User: An aspartate projects from a loop beside a patch of hydrophobic strand residues on this target, an Ig-like domain-containing protein from Enterobacteriaceae. The binder is an antibody Fv.

Target: KRQVGRPYLAEEGTETVSVTGLTVAPASASVKVGATTTLTFTVKPDGASDKAISVHSTDPQTATVTLNGLVATVKGVKQGSVSIVGMTSDGDFVAVATVAVSAAG

Starting design: VH: QVQLVQSGAEVKKPGSSVKVSCKASGGTSKYDMISWVRQAPGQGLEWMGGILLIIGLANYAQKFQGRVTITADESTSTAYMELSSLRSEDTAVYYCARLVYLSGKLYMGVWGKGTTVTVSS VL: QSVLTQPPSVSAAPGQKVTISCSGSSSNVGDYSISWYQQLPGTAPKLLIYDNNKRLSGIPDRFSGSKSGTSATLGITGLQTGDEADYYCGTKVSFRGKNGVFGGGTKLTVL

Here is the predicted structure of the unmutated complex.
Amino acid sequence: KRQVGRPYLAEEGTETVSVTGLTVAPASASVKVGATTTLTFTVKPDGASDKAISVHSTDPQTATVTLNGLVATVKGVKQGSVSIVGMTSDGDFVAVATVAVSAAG
Amino acid sequence: QVQLVQSGAEVKKPGSSVKVSCKASGGTSKYDMISWVRQAPGQGLEWMGGILLIIGLANYAQKFQGRVTITADESTSTAYMELSSLRSEDTAVYYCARLVYLSGKLYMGVWGKGTTVTVSS
Amino acid sequence: QSVLTQPPSVSAAPGQKVTISCSGSSSNVGDYSISWYQQLPGTAPKLLIYDNNKRLSGIPDRFSGSKSGTSATLGITGLQTGDEADYYCGTKVSFRGKNGVFGGGTKLTVL
């Protein structure tokens, strides 16, 4: 059983591959109040050494976001529109998706 | 070609706040990021924080956390830096700079002319 | 926090070569990309060199950069009186707010 601290098989003393971009799909989405939708971020290149990102809602009172890997789950809170911003830890590359939140009924 | 136009000089009393503006004009991009750097008289450059202009996402140097607020007005392509609880050691020229991607990394490629803030009792 | 260290001043005659050092610490290892800025008297800084040794467009080739280990060097050949300025090394800027972006600066005097 492999212990955390070395979670993959790479040898120590590695060469790093820098992030060169970030994209998100879909670039626009809609969701109803109380429902969720997903946005998928793609870090370029596929072989980048550090693919970590962070995500942010520009207005969490309209829609909140959580992240699992590169998949963001957006929850509608209140009718309106927000941007969901992803940013790579390596290189600060940004991708932005627009989410429209519509009434539940 | 991007130009950065900063607001004029300010004279402030200790304990007050100052808000400096930085308007980006010319060929701006959706992902423009503005950094704030200060320079006290006879001293070096000190990075304060930055903002992703189009959506107002800001970050701050640890030293200024809690005293500086960086905001943006996307509709006018303007970033603002507000420094509170001013002290005499905050007397400095405050620069804004546009971050540019070069070789996949961010550098301060375009600079405003600076805004002199003088804090005196 | 870790600081990039530069000599406070250097001087050389017109036509000569000067080098300006920028010494980091082991905490700068993850930020191998060193930049160099020129600040002429009474003006804002200007980016000269990025990614250790790459000149920004329009910068004459008499300005050069290099990096070895935890030390970086700005070289200026064919010195002109107009090169008299303060020079700063810096790391790449992280939007996530790392401290210690700039060295302390070096005043170049052309005698």

How do they meet?

Advisor: All structures and binding effects here are computed, not measured. Numbering runs sequentially along each chain. Binder residues are marked heavy or light, and unmarked ones are the target's.

That aspartate, Asp92, forms a salt bridge with light Arg96 and touches light Phe95 and heavy Leu106, while heavy Tyr101 hydrogen-bonds to its backbone. Heavy CDR-H1 and CDR-H2 cover Val85 and Val94. Each mutant is compared with the template, the best design so far.

User: Claim: the light S94N mutant and the template have about equal predicted binding. True or false?

Advisor: True, so the template stays. Light Ser94, in CDR-L3, only grazes Asp92, and asparagine, another small polar residue, does the same.

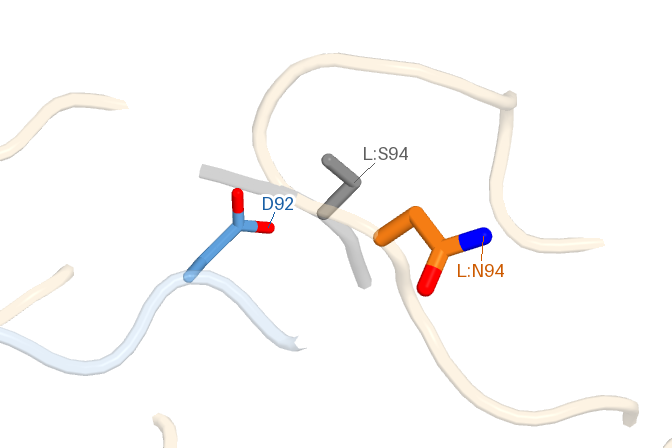
Light S94N beside Asp92, with the old side chain gray, the new one orange and the target blue. In every panel, a dashed line is a polar contact in that particular model; the text counts only contacts that most of the models share.

User: In your view, does light S94G push predicted affinity up or down?

Advisor: Neither, it seems, and the template is unchanged. Glycine gives up the faint contact with Asp92, suggesting that the serine contributes little in this template.

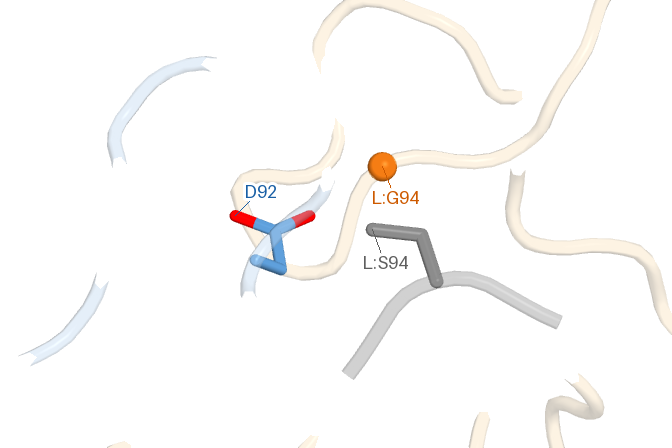
Light S94G with Asp92.

User: Does light V93D retain, exceed or fall short of the template's modelled binding?

Advisor: It retains it and is not adopted. Light Val93 in CDR-L3 brushes Asp92, whereas the new aspartate makes no lasting target contact, which may spare it any repulsion. Heavy Met33 settles against Asp92 without evident benefit.

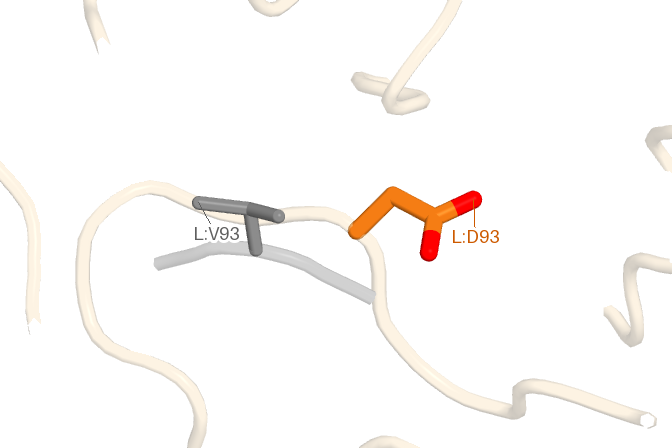
Light V93D, with no target residue close enough to draw.

User: Can you tell me whether heavy G104H improves or worsens predicted binding?

Advisor: It improves it and becomes the template. Heavy Gly104 in CDR-H3 only skims Val19, Gly91 and Phe93. Histidine rests against Thr20 and Phe93 and hydrogen-bonds to the Thr20 backbone, while heavy Tyr101 gains a bond to the Phe93 backbone. A polar ring probably suits this spot by covering surface that glycine leaves bare.

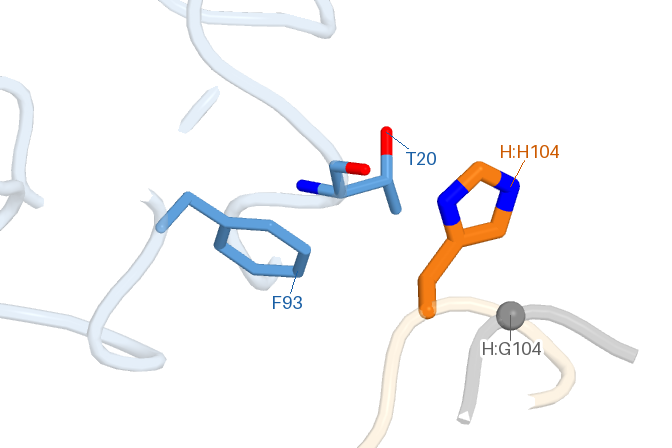
Heavy G104H with Thr20 and Phe93.

User: True or false: heavy K30E+Y101V boosts computed affinity.

Advisor: False; computed affinity falls, and both mutations are dropped. In the template, heavy Lys30 in CDR-H1 grazes Ser83, and heavy Tyr101 in CDR-H3 lies against Phe93 and bonds to the Asp92 and Phe93 backbone. The mutant cannot be placed reliably. Valine's short, nonpolar side chain is a plausible cause, but the charge reversal could also matter.

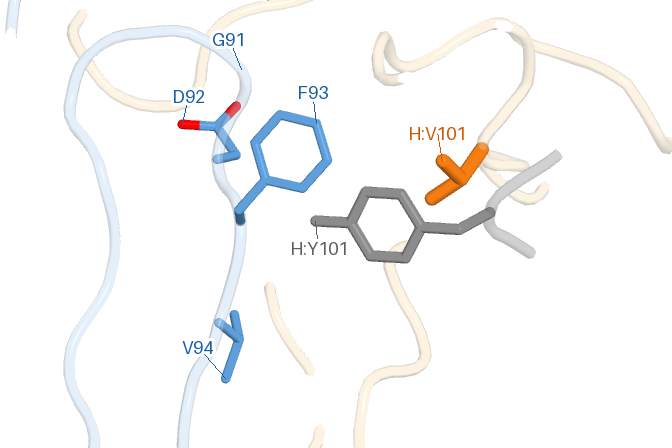
Heavy Y101V with Gly91, Asp92, Phe93 and Val94.

User: Could heavy L106Y give a tighter predicted hold?

Advisor: No, a looser one, so the leucine stays. Heavy Leu106 in CDR-H3 sits against Asp92. Tyrosine may be too bulky there, though the mutant's position on the target is too uncertain to show a clash.

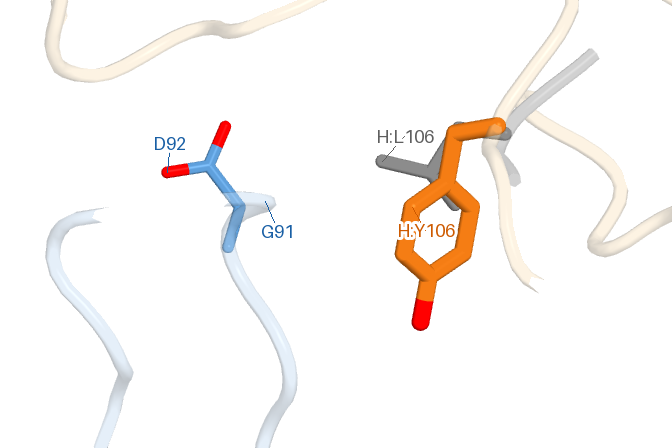
Heavy L106Y with Gly91 and Asp92.

User: Claim: light R96Y+K98G and the template are expected to bind about equally. True or false?

Advisor: False; the mutant is predicted to bind far worse and is discarded. In this template, light Arg96 only brushes Ser54, Met87 and Asp92, and light Lys98 has no persistent contact. No dependable pose emerges for the mutant. Losing positive charge from CDR-L3, near Asp92, may be responsible, but neither mutation is tested alone.

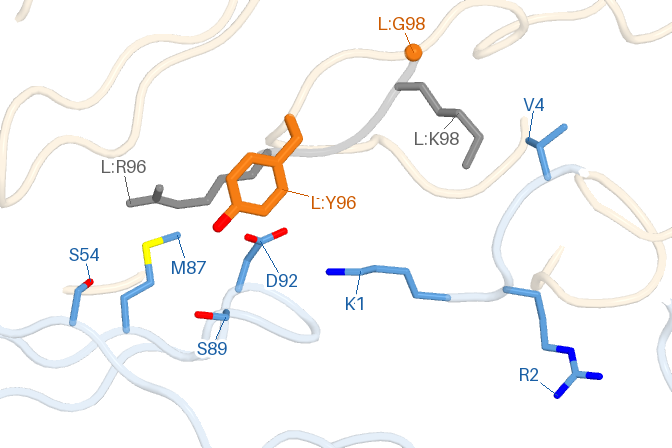
Light R96Y+K98G laid onto the earlier design's pose, with target residues including Ser54, Met87 and Asp92.

User: Which way does light F95L move predicted affinity?

Advisor: Up, making it the new template. Light Phe95 in CDR-L3 contacts Met87 and Asp92. Leucine keeps the Met87 contact and the hydrogen bond from its own backbone to Asp92, but no longer presses against the aspartate. Light Ser94 now bonds to Asp92 too, so the smaller side chain may let the loop sit more favorably.

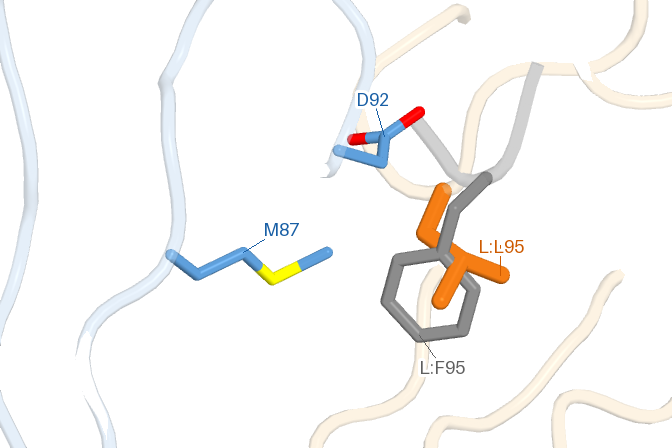
Light F95L with Met87 and Asp92.

User: Determine whether heavy Y101K retains, exceeds or falls short of the template's predicted binding.

Advisor: It retains it, leaving the template as is. Lysine lies along Phe93 as tyrosine does, but bonds to the backbone of Gly91 and Asp92 instead of Asp92 and Phe93. Heavy Leu57 loses its Met87 contact, and light Arg96 its bond to Ser54. A ring is apparently not essential here.

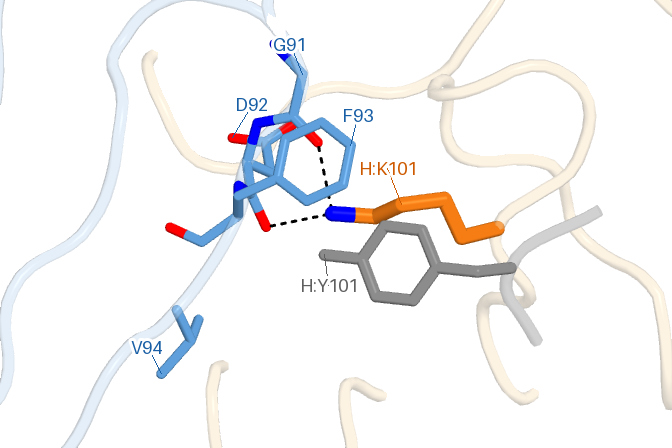
Heavy Y101K with Gly91, Asp92, Phe93 and Val94.

User: Does heavy Y101H improve or worsen modelled binding?

Advisor: It improves it and is carried forward. Histidine replaces tyrosine's backbone bonds with the same ones lysine makes, and still touches Phe93. Heavy Leu57 again leaves Met87, but now light Arg96 gains bonds to Ser89 and the Met87 backbone. The advantage over lysine may lie in those gains, or in a compact, rigid ring.

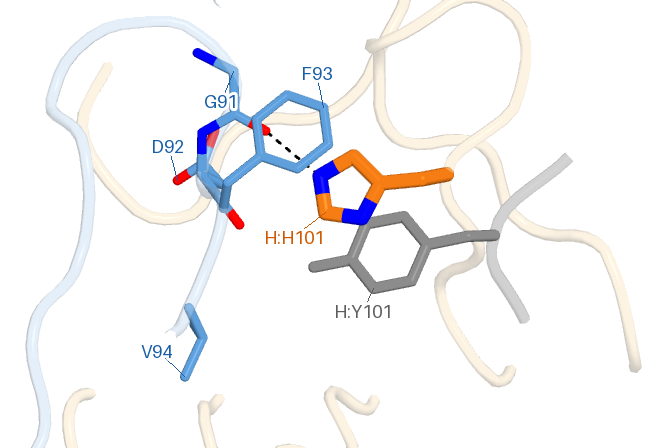
Heavy Y101H with Gly91, Asp92, Phe93 and Val94.

User: True or false: light G30R+S94D raises predicted affinity.

Advisor: False; it goes down, and the template stands. Light position 30 in CDR-L1 goes from no stable contact to grazing Glu11. Light Asp94 replaces the serine's hydrogen bond to Asp92 with a nearby negative charge, and heavy His101 loses its bond to the Asp92 backbone. Repulsion is the likely explanation, although the mutations are not separated.

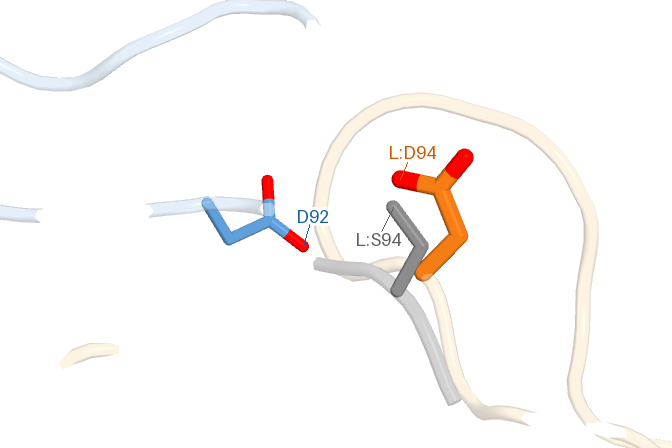
Light S94D with Asp92.

User: Could heavy M33R tighten the computed hold on the target?

Advisor: No, the computed hold is far looser, and methionine is kept. Heavy Met33 in CDR-H1 lightly touches Met87, Asp92 and Val94. Arginine presses against Asp92 and bonds to its backbone, and heavy Lys105 gains a salt bridge with Asp90. However, heavy His101 loses its Asp92 backbone bond, and heavy Ile54 leaves Val85 and Val96. The long, charged side chain seems to disrupt more than it adds.

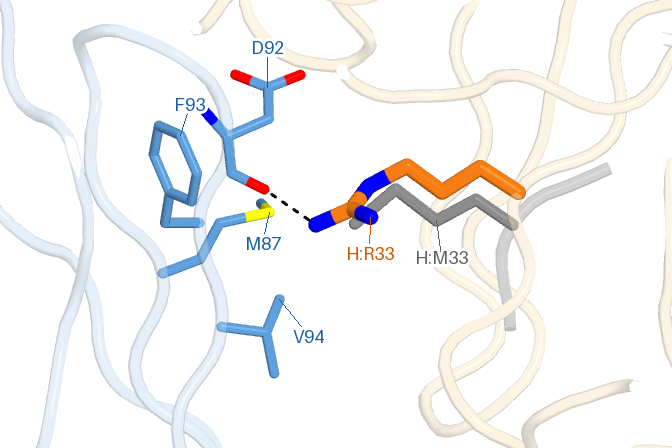
Heavy M33R with Met87, Asp92, Phe93 and Val94.

User: Claim: light S94Y matches the template in predicted binding. True or false?

Advisor: False; it is predicted to bind worse and is set aside. Tyrosine merely grazes Asp92, where serine forms a hydrogen bond. Heavy His101 loses its Asp92 backbone bond, and light Arg96 its Ser89 bond. Gains elsewhere, including a salt bridge from light Arg96 to Asp92, evidently do not compensate.

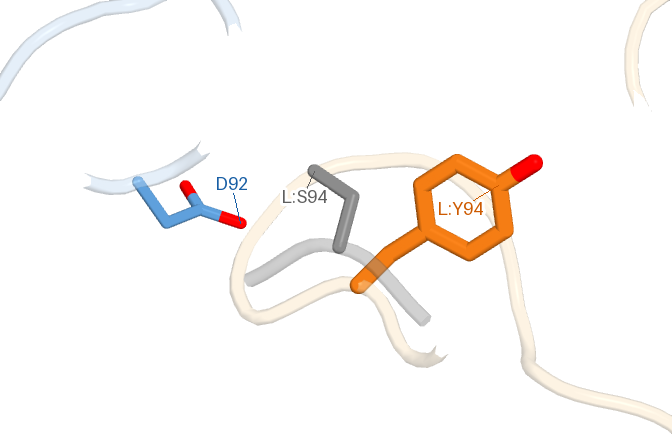
Light S94Y with Asp92.

User: Do you expect heavy L57Q to push affinity up or down?

Advisor: Neither, by the prediction, so the template remains. Heavy Leu57 in CDR-H2 brushes Met87, and glutamine brushes His56 instead, while light Leu95 loses its Met87 contact. This loosely engaged position appears to tolerate a polar residue.

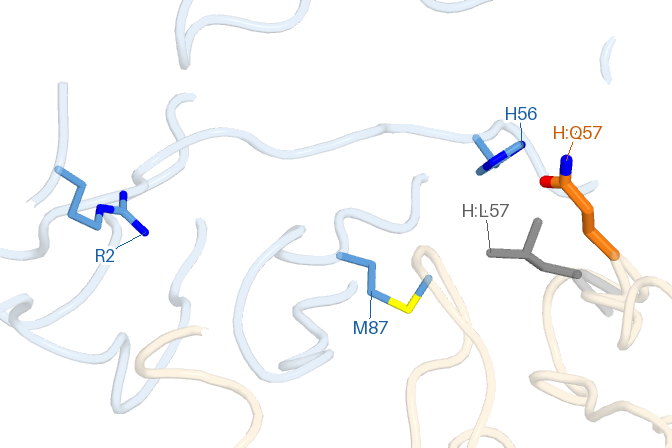
Heavy L57Q with Arg2, His56 and Met87.

User: Does heavy L52I retain, exceed or fall short of the template's computed binding?

Advisor: It falls short and is not kept. Heavy Leu52 in CDR-H2 rests on Val94, whereas isoleucine meets Met87. Light Leu95 loses Met87, and heavy His101 its Asp92 backbone bond. The two side chains are the same size, so branching nearer the backbone probably spoils the fit.

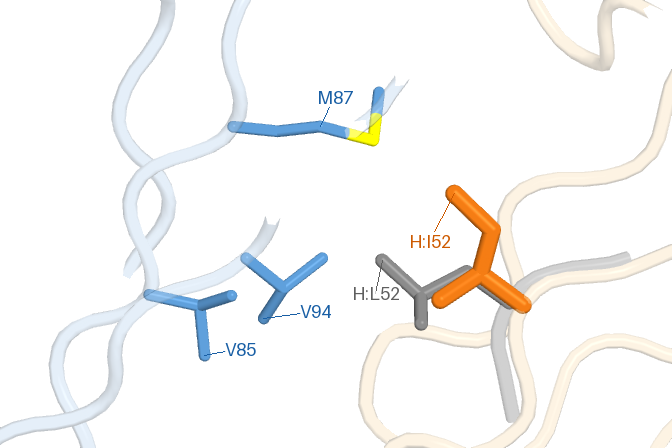
Heavy L52I with Val85, Met87 and Val94.

User: Can you tell me whether heavy I54F helps or harms predicted binding?

Advisor: It harms it, so isoleucine stays. Heavy Ile54 in CDR-H2 covers Val85 and Val96, and phenylalanine reaches Thr58 and Ser83 as well. Despite some gains elsewhere, heavy His101 loses its Asp92 backbone bond, and both light Leu95 and light Arg96 lose interactions with Met87. The larger ring may shift the binder out of register.

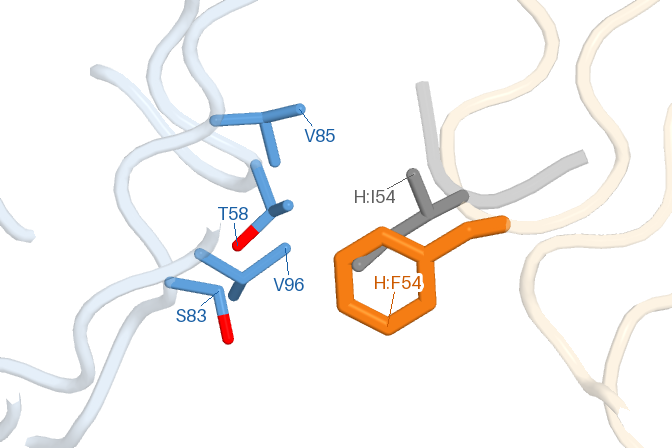
Heavy I54F with Thr58, Ser83, Val85 and Val96.

User: True or false: heavy Y31D + light S94R boosts modelled affinity.

Advisor: True, modelled affinity rises, and both enter the template. Heavy Asp31 in CDR-H1 touches Val94 as the tyrosine does. Light Arg94 replaces the serine's hydrogen bond with a salt bridge and close contact to Asp92, and bonds to the Ser89 backbone. Light Arg96 trades its Met87 and Ser89 bonds for a salt bridge to Asp92, while heavy Leu57 gains Met87 and heavy His104 gains Ser18. Charge pairing plausibly helps, but neither mutation can be credited alone.

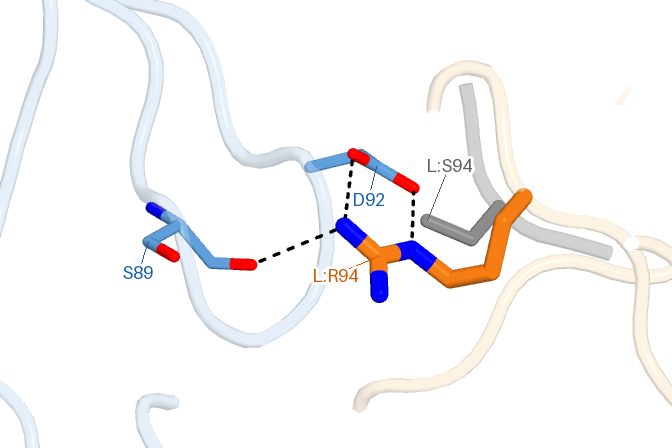
Light S94R with Ser89 and Asp92.

User: Could light L95I give a tighter predicted hold?

Advisor: No, it stays similar, and leucine is retained. Isoleucine preserves the Met87 contact and the backbone bond to Asp92, and also leans on Asp92, while heavy Leu57 loses Met87. Either aliphatic shape seems to fit.

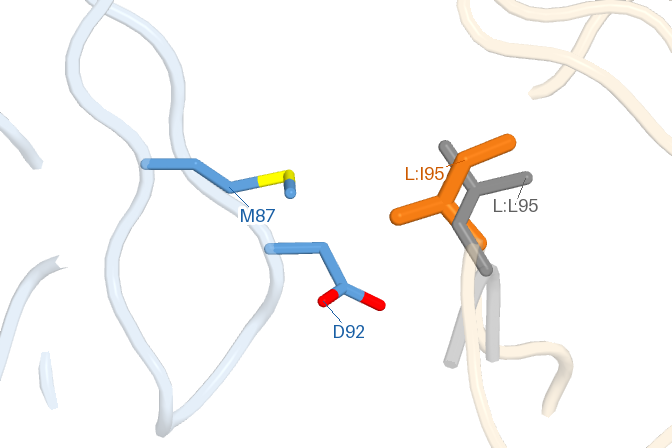
Light L95I with Met87 and Asp92.

User: Which design comes out best overall?

Advisor: The one with heavy Y31D+Y101H+G104H and light S94R+F95L. It is predicted to bind far better than the start, with a confidently modelled interface.

Final design: VH: QVQLVQSGAEVKKPGSSVKVSCKASGGTSKDDMISWVRQAPGQGLEWMGGILLIIGLANYAQKFQGRVTITADESTSTAYMELSSLRSEDTAVYYCARLVHLSHKLYMGVWGKGTTVTVSS VL: QSVLTQPPSVSAAPGQKVTISCSGSSSNVGDYSISWYQQLPGTAPKLLIYDNNKRLSGIPDRFSGSKSGTSATLGITGLQTGDEADYYCGTKVRLRGKNGVFGGGTKLTVL

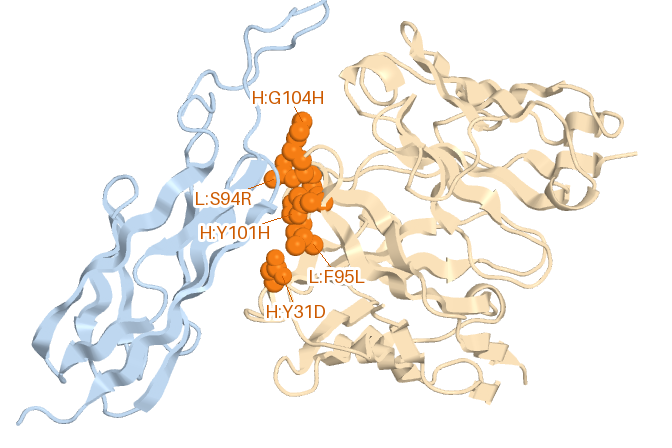
The whole final complex, with the target pale blue, the binder pale orange and side chains that differ from the start as orange spheres.

User: What does this target want from a binder?

Advisor: The predictions favor positive, hydrogen-bonding partners around Asp92, supplied by arginines at light 94 and 96, with leucine at heavy 106 alongside. Light 95 suits leucine or isoleucine, which covers Met87 while its backbone bonds to Asp92.

Around Phe93 they favor compact polar rings: histidine at heavy 101, bonding to the Gly91 and Asp92 backbone, and at heavy 104, against Ser18 and Thr20. Every weaker mutant with a reliable pose loses the bond from heavy His101 to Asp92, so it looks worth protecting. Over Val85, Val94 and Val96, they favor leucine at heavy 52 and isoleucine at heavy 54. Heavy 57 and light 93 appear more tolerant.

They disfavor larger aromatics at heavy 54 and 106, isoleucine at heavy 52, tyrosine at light 94 and arginine at heavy 33. Paired mutations also caution against an acid at light 94, valine at heavy 101 and stripping positive charge from CDR-L3. An added contact seems to help only when the existing fit survives it.